The target is a LexA repressor DNA-binding domain-containing protein from Paenibacillus.

Target sequence: MTTKSIADKPLSRRQQEVYDFIADFIDSKGYGPSIREIADAFMFESPSSAFSHVDMLIRKGYLNHKAGGVRTLSLTDKSGRRIAMVSQAGVMEWIAQQSNQHAKDAAVYALLTDLQDGIQTGRIC

Starting nanobody, numbered sequentially rather than by an antibody scheme: QLQLVESGGGLVQAGGSMRLSCAASRNVEMYTMGWHRQAPGKQRELVAKGQDDRTKYADSVKGRFTISRDNTKNTVYLQMNSLKVEDTAVYYCAAGKYATNAHYWGQGTQVTVSS

This is the structural model for those sequences.
């Protein structure tokens, strides 16, 4: 009898709830929750219950984890909840094109230059 | 938007019992429901919370207080037994998506325990 791969199996209701918590936490805090924070959020009696849910979410392809760190959980693209990102290089190239295109408009050029500087220095994130 | 309205508070003698009710404006089955209290001059503190069959109580009320719910009535209860003067406070119903946060709060109901 052929069984489905772990990655193909749907999330249980509890697994979905844990995933949603992790996603909401990352959206709110900018970093992943600890195992203890997950256990507290669901009133799990032991950290091993939280770890088991996280491990299954990783195996099913919903989360990534970086070894050796705390709060290293991140979302994958599988659910569509990962925040879309623009590349800084792409944005900077577009700004440069606009600056060149409007080189004779001093106000536009100054604005684009200030925007470029804000991105490079982290004043704009 | 979820609205919570507490009732059932009042004056009771020490050693007595009282049951608080919290009426929710819609179904709360998916929420962690809780009770908090604030005595004069003190910070608001967790009394009890529950999600599904899991419950947690403050140490000061364990064995005396019981949180329960009736999802068909959108109502959460706090049964308070063996009341002490120290239990005197305003009691608030709270609801949150997770057990570690509460987003919705009632207006509170006064419980006064006299000796």
């Amino acid at each position: 009898m052929t069984t489905k791969s772990i990655a193909d199996k749907p999330l249980s209701r509890r697994q979905q709830e844990v995933y949603d918590f992790i996603a909401d936490f990352i959206d709110s805090k900018g970093y992943g929750p600890s195992i203890r924070e997950i256990a507290d959020a669901f009133m799990f009696e032991s950290p091993s219950s939280a770890f088991s849910h996280v491990d299954m979410l990783i195996r099913k392809g919903y989360l990534n984890h970086k070894a050796g760190g705390v709060r290293t959980l991140s979302l994958t693209d599988k659910s569509g909840r990962r925040i879309a990102m623009v590349s800084q290089a792409g944005v900077m190239e577009w700004i440069a094109q606009q600056s060149n295109q409007h080189a004779k408009d001093a106000a536009v050029y100054a604005l684009l230059t200030d925007l470029q500087d804000g991105i490079q220095t982290g004043r704009i994130c | 938007q979820l609205q919570l309205v507490e009732s059932g508070g009042g004056l009771v003698q020490a050693g007595g019992s009282m049951r608080l009710s919290c009426a929710a404006s819609r179904n709360v089955e998916m929420y962690t429901m809780g009770w908090h209290r604030q005595a004069p001059g003190k910070q608001r503190e967790l009394v009890a919370k529950g999600q599904d069959d899991r419950t947690k109580y403050a140490d000061s009320v364990k064995g005396r207080f019981t949180i329960s719910r009736d999802n068909t009535k959108n109502t959460v209860y706090l049964q308070m037994n063996s009341l002490k003067v120290e239990d005197t406070a305003v009691y608030y119903c709270a609801a949150g998506k997770y057990a570690t946060n509460a987003h919705y709060w009632g207006q509170g109901t006064q419980v006064t325990v006299s000796s």

All structures and changes in binding described here are computed predictions, not measurements.

## Trial 1: positions 30 and 52

The variant M30->H/D52->Y is predicted to be affinity-enhancing. In CDR1, M30 only grazes target R13 and E17, whereas histidine rests against R13 and hydrogen-bonds to it. In CDR2, D52 gives up a salt bridge with target R14, but tyrosine lies against both R14 and E17 and hydrogen-bonds to the latter. The binder's unedited Q51 also gains hydrogen bonds to target R14 and the A41 backbone, and contact with F42.

This broader network plausibly outweighs the lost charge pair, although neither edit can be credited alone. The variant becomes the template, the best design so far, on which further edits are made.

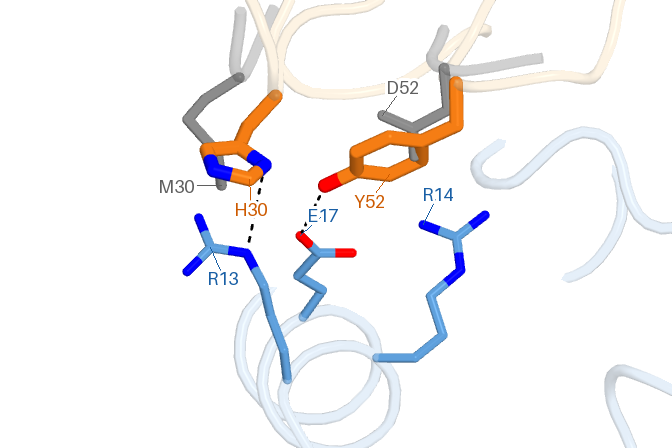
D52->Y and M30->H are shown with old side chains in gray, new ones in orange, and target R13, R14 and E17 in blue. Here and below, any dashes link polar atoms that lie close in one sampled model; the text counts only contacts that most of the models share.

## Trial 2: positions 54 and 97

After R54->K/K97->R, the modelled interface is plausibly more stable than the template's. In CDR2, R54 touches target M43 and F44 but holds its positive charge near target R14; lysine keeps only the M43 contact and avoids that close approach. In CDR3, K97 pairs with target D24 in the starting design but has no stable partner in the template, while arginine forms salt bridges with both D20 and D24. Reduced repulsion and better charge pairing may each contribute. Both edits are carried forward.

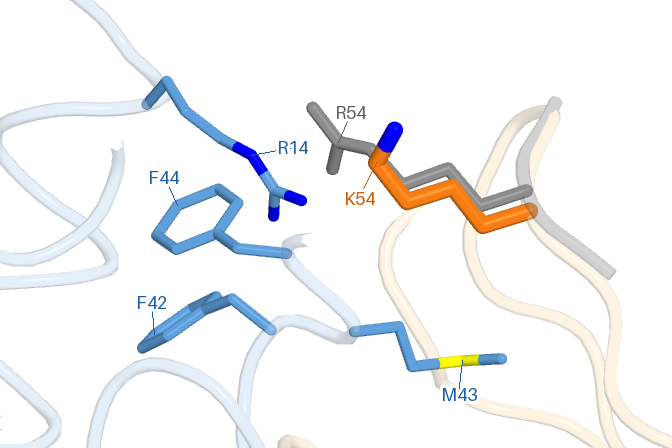
R54->K is shown with target R14, F42, M43 and F44.

## Trial 3: positions 30 and 52

In brief, the prediction for H30->W/Y52->N is far worse. In the template, H30 leans on target R13, and Y52 spans target R14 and E17. The variant cannot be placed reliably, so its contacts are unknown. Asparagine may be too short to replace the tyrosine, or tryptophan too bulky beside R13. The template is retained.

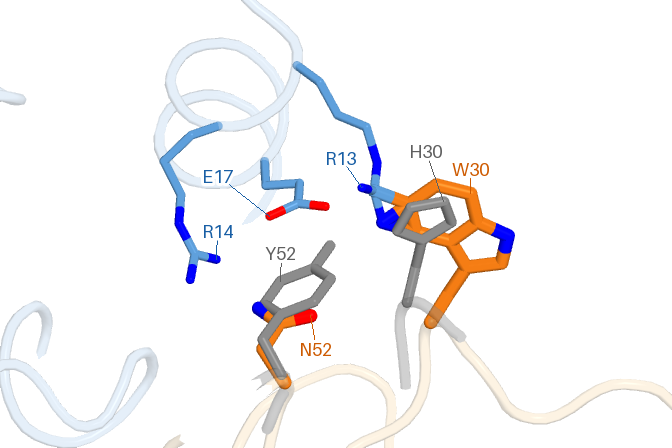
Y52->N and H30->W appear beside target R13, R14 and E17.

## Trial 4: positions 50 and 51

Given G50->S/Q51->A, binding is expected to be greatly diminished. Alanine lacks the amide with which binder Q51 can link target R14 and the A41 backbone, and offers less surface to F42. Serine adds a side chain where G50 skims target M43. No dependable complex emerges, so blaming the lost glutamine is only an inference. Neither edit is kept.

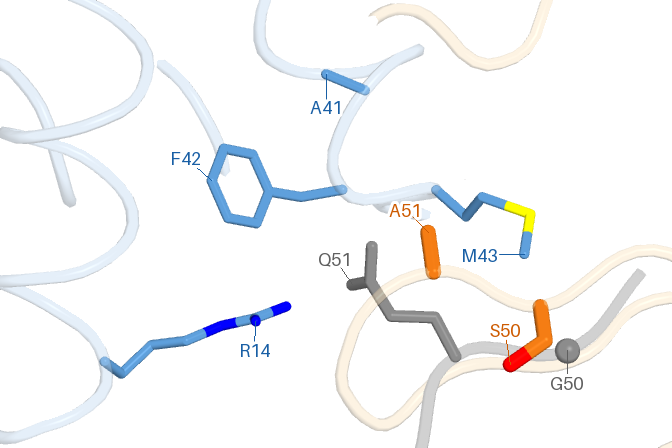
Q51->A and G50->S are drawn with target R14, A41, F42 and M43.

## Trial 5: positions 52 and 55

Relative to the template, Y52->F/T55->S is predicted to bind far worse. Phenylalanine keeps the ring of Y52 but lacks the hydroxyl suited to hydrogen bonding with target E17, and serine trims a residue that only brushes target M43. The hydroxyl is the likelier loss, but the edits are not separated and the variant's placement is uncertain. The template stands.

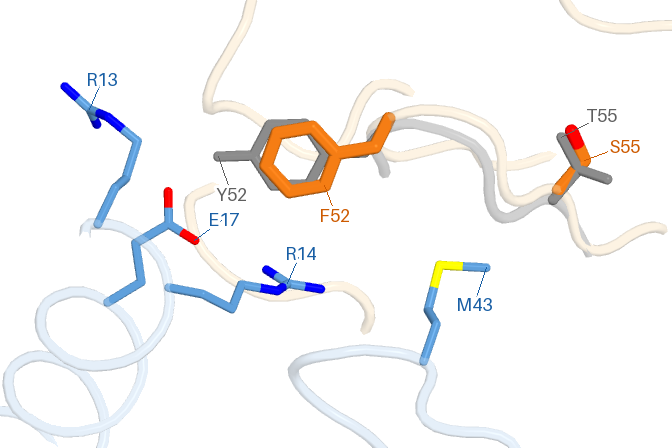
Y52->F and T55->S are laid onto the earlier design's pose, with target R13, R14, E17 and M43.

## Trial 6: positions 54 and 99

K54->R/A99->G seems to diminish predicted affinity sharply. In CDR3, A99 makes a backbone-to-backbone hydrogen bond with target A41 and nestles against A41 and M43. Glycine removes the methyl group and may loosen the loop, while arginine at 54 could restore repulsion with target R14. Without a trustworthy structure both explanations are tentative, and the edits are dropped.

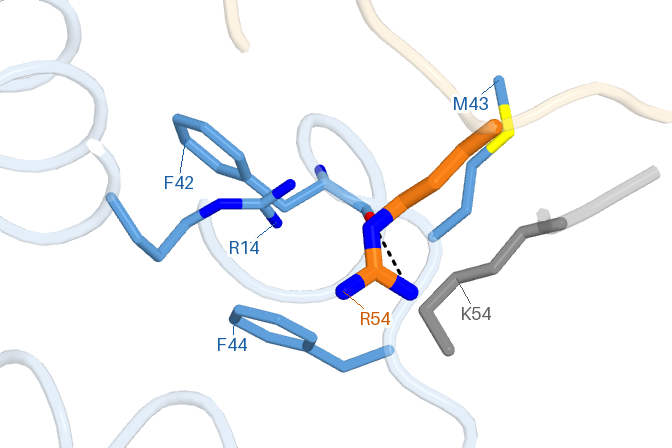
K54->R is shown near target R14, F42, M43 and F44.

## Trial 7: positions 30 and 54

The variant H30->Q/K54->L is predicted to be strongly affinity-lowering. Glutamine replaces the ring that rests on target R13 with a flexible amide. Leucine might seem suited to target M43, the partner of K54, but it is branched, shorter and uncharged. No clear binding mode is obtained to show which change matters. The template is unchanged.

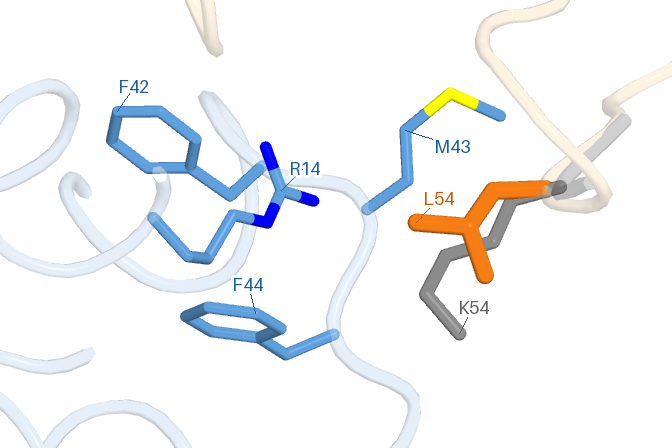
K54->L is superposed on the earlier design's pose, with target R14, F42, M43 and F44.

## Trial 8: positions 55 and 97

After T55->W/R97->K, the interface is expected to be much less stable. Binder R97 bridges target D20 and D24, and lysine's compact charged tip probably spans them less well than a broad guanidinium group. Tryptophan also adds considerable bulk where T55 hardly meets target M43. The variant's own contacts cannot be assigned, and it is set aside.

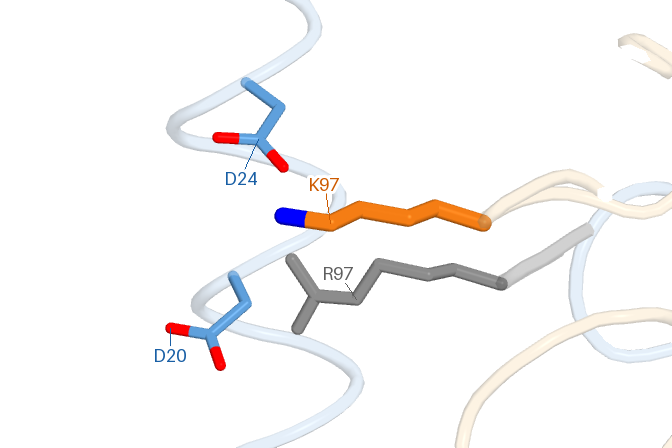
R97->K is shown with target D20 and D24.

## Trial 9: positions 51 and 52

Summed up, the computed result of Q51->W/Y52->N is far worse. These adjacent CDR2 residues together engage target R14, E17, A41 and F42. The edits reverse their pattern of an amide followed by an aromatic ring, which probably disrupts both hydrogen bonding and fit, although no reliable pose confirms it. Neither edit is adopted.

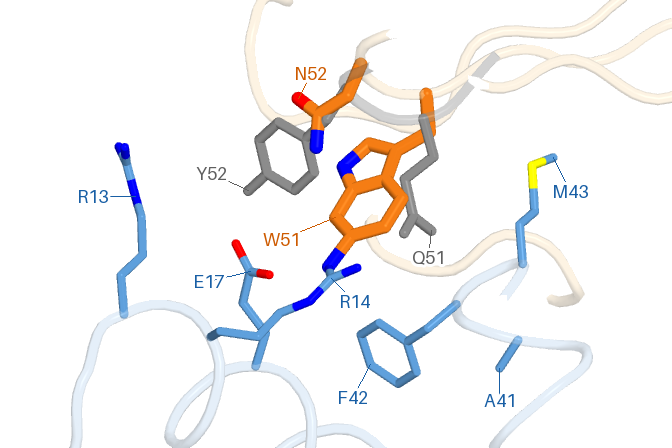
Q51->W and Y52->N appear with target R13, R14, E17, A41, F42 and M43.

## Trial 10: position 102

Given A102->L, binding is expected to improve. Neither alanine nor leucine at this CDR3 position makes a persistent contact with the target, so the contacts do not explain the gain. The larger hydrophobic side chain might support the loop carrying binder residues 97 to 100, but this is conjecture. L102 joins the template.

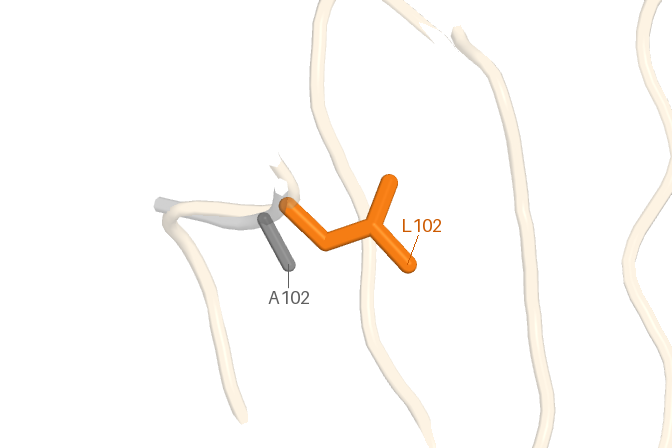
A102->L is shown with no target residue close enough to be drawn.

## Trial 11: positions 30 and 54

Compared with the updated template, H30->G/K54->R is predicted to bind worse. Histidine's packing against target R13 gives way to glycine's marginal contact with R13 and E17. Arginine at 54 keeps target M43 and adds F44, yet the pair still loses ground. The missing ring is a plausible cause, though arginine may carry a cost of its own. Both edits are discarded.

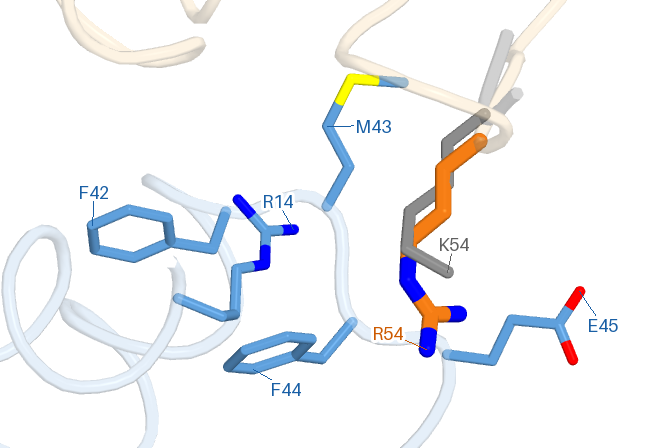
K54->R is drawn with target R14, F42, M43, F44 and E45.

## Trial 12: positions 52 and 98

Y52->F/Y98->R appears to reduce modelled affinity greatly. In CDR3, Y98 lies against target F21 and F42 and hydrogen-bonds to D24 and the F21 backbone. Arginine could in principle pair with D24 but is probably a poor substitute among aromatic rings. Because Y52 also loses its hydroxyl and the complex is poorly defined, the responsibility cannot be divided. The template is kept.

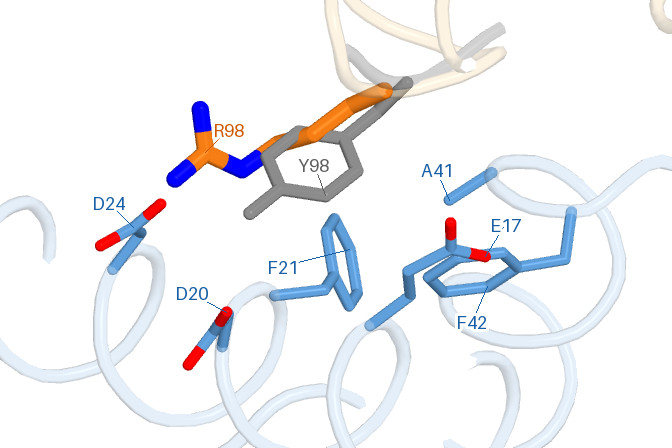
Y98->R is laid onto the earlier design's pose, with target E17, D20, F21, D24, A41 and F42.

## Trial 13: positions 49 and 51

The variant K49->H/Q51->W is computed to be strongly affinity-lowering. In CDR2, K49 lies against target M43, which the shorter, stiffer histidine may not reach. Tryptophan at 51 is unlikely to reproduce glutamine's hydrogen bonds to target R14 and A41. No credible arrangement is available to test either idea, and the variant is not carried forward.

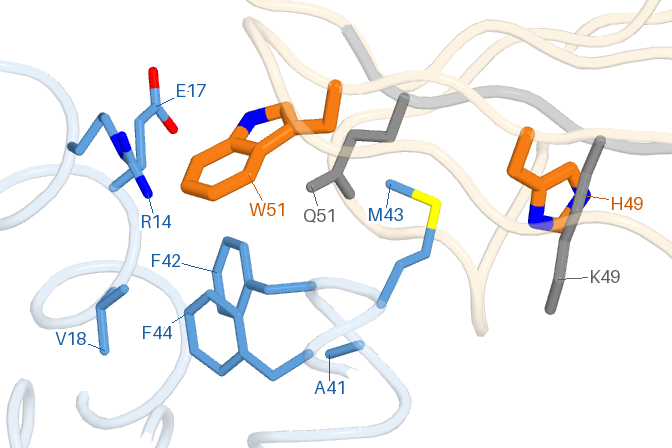
Q51->W and K49->H are shown with target residues including R14, A41, F42 and M43.

## Trial 14: positions 54 and 55

With K54->W/T55->Y, the predicted interface is far less stable. In the template, K54 rests on target M43 and T55 only just reaches it. Although methionine often pairs well with aromatic rings, two large neighbours may crowd this site or reshape CDR2. The variant has no well-defined position on the target, and the template remains.

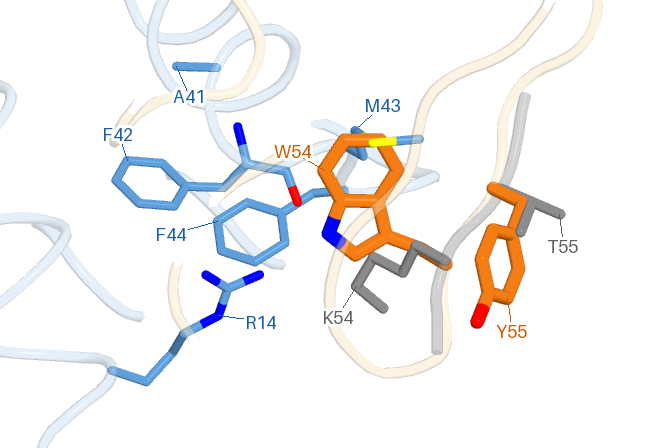
K54->W and T55->Y are superposed on the earlier design's pose, with target R14, A41, F42, M43 and F44.

## Trial 15: positions 50 and 97

Put briefly, G50->Y/R97->Y is far worse in predicted binding. Tyrosine at 97 has no positive charge to sustain the salt bridges with target D20 and D24. At 50, it puts a large ring where glycine sits at the fringe of target M43. Either change could be disruptive, and the new contacts remain unresolved. Neither is retained.

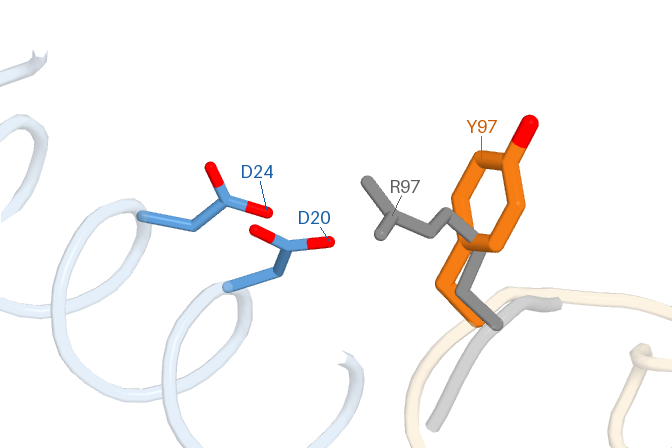
R97->Y is laid onto the earlier design's pose beside target D20 and D24.

## Trial 16: positions 52 and 100

Given Y52->H/T100->I, much weaker binding is expected. Histidine makes only glancing contact with target R14 and E17, losing the tyrosine's packing and hydrogen bond. In CDR3, isoleucine keeps the contacts of T100 with target D40 and A41 and adds F21, but the binder's R97 loses its salt bridge with target D20. The added hydrophobic contact apparently cannot offset these losses, and the template stays.

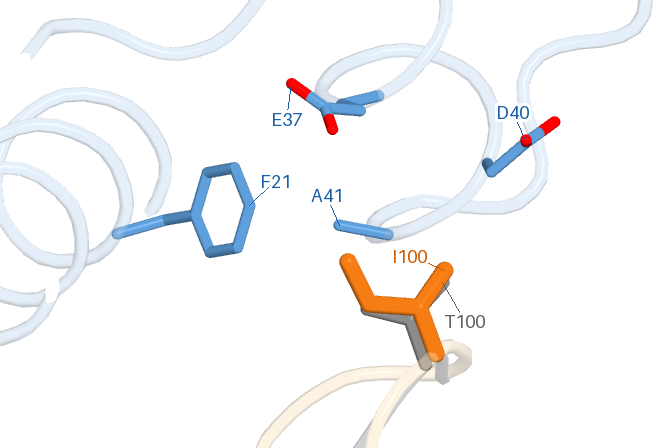
T100->I is shown with target F21, E37, D40 and A41.

## Trial 17: positions 55 and 56

Relative to the template, T55->N/K56->E is predicted to bind worse. Both CDR2 positions only graze target M43 before and after, so the contacts offer no explanation. The charge reversal or a change in loop conformation could act indirectly. The edits are not kept.

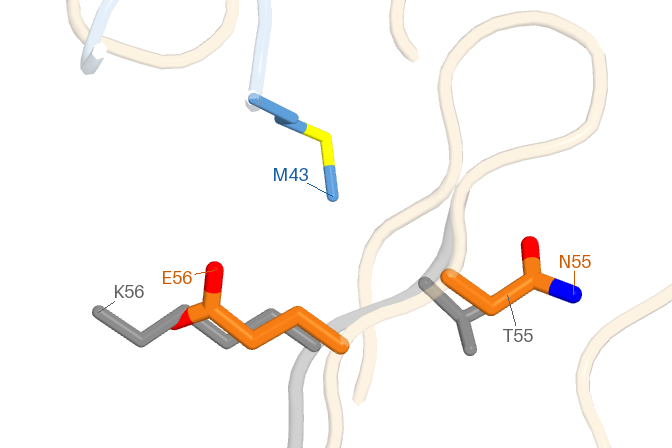
K56->E and T55->N are drawn with target M43.

## The final design and the target's preferences

The best design in the series is that of trial 10, which carries M30->H/D52->Y/R54->K/K97->R/A102->L. It is predicted to bind far better than the starting nanobody, with moderate confidence in its modelled interface.

Final sequence: QLQLVESGGGLVQAGGSMRLSCAASRNVEHYTMGWHRQAPGKQRELVAKGQYDKTKYADSVKGRFTISRDNTKNTVYLQMNSLKVEDTAVYYCAAGRYATNLHYWGQGTQVTVSS

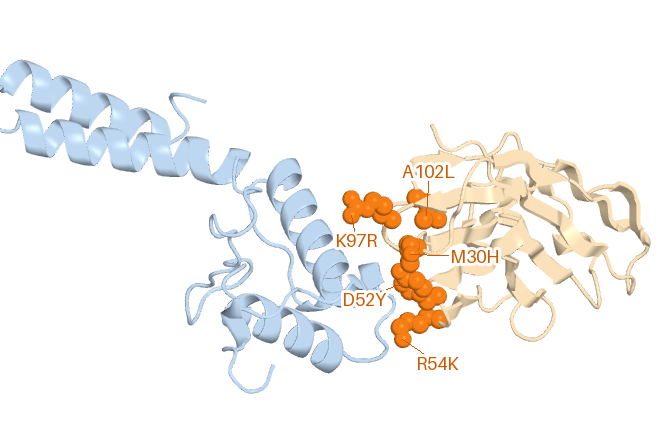
The whole final complex is shown with the target in pale blue, the binder in pale orange, and side chains that differ from the start as orange spheres.

Along the helical stretch bearing target R13, R14 and E17, the predictions favor side chains that can both pack and hydrogen-bond: histidine at binder position 30, tyrosine at 52, and glutamine at 51, which also reaches target A41 and F42. For the acidic pair D20 and D24, they favor arginine at binder position 97, next to a tyrosine at 98 that meets target F21 and F42. Around target D40, A41 and M43, they favor the binder's compact A99 and T100 and the long, flexible K49 and K54. Leucine at 102, the only edit tested alone, helps without a steady target contact.

Since every unfavorable variant carries two edits, the cautions for individual positions are inferences. The predictions argue against replacing binder Q51 or Y52, even with a close relative of tyrosine, and against removing the rings at 30 and 98, the guanidinium at 97 or the methyl at 99. They also disfavor returning to arginine at 54 and placing bulky aromatic residues at 50, 54 or 55.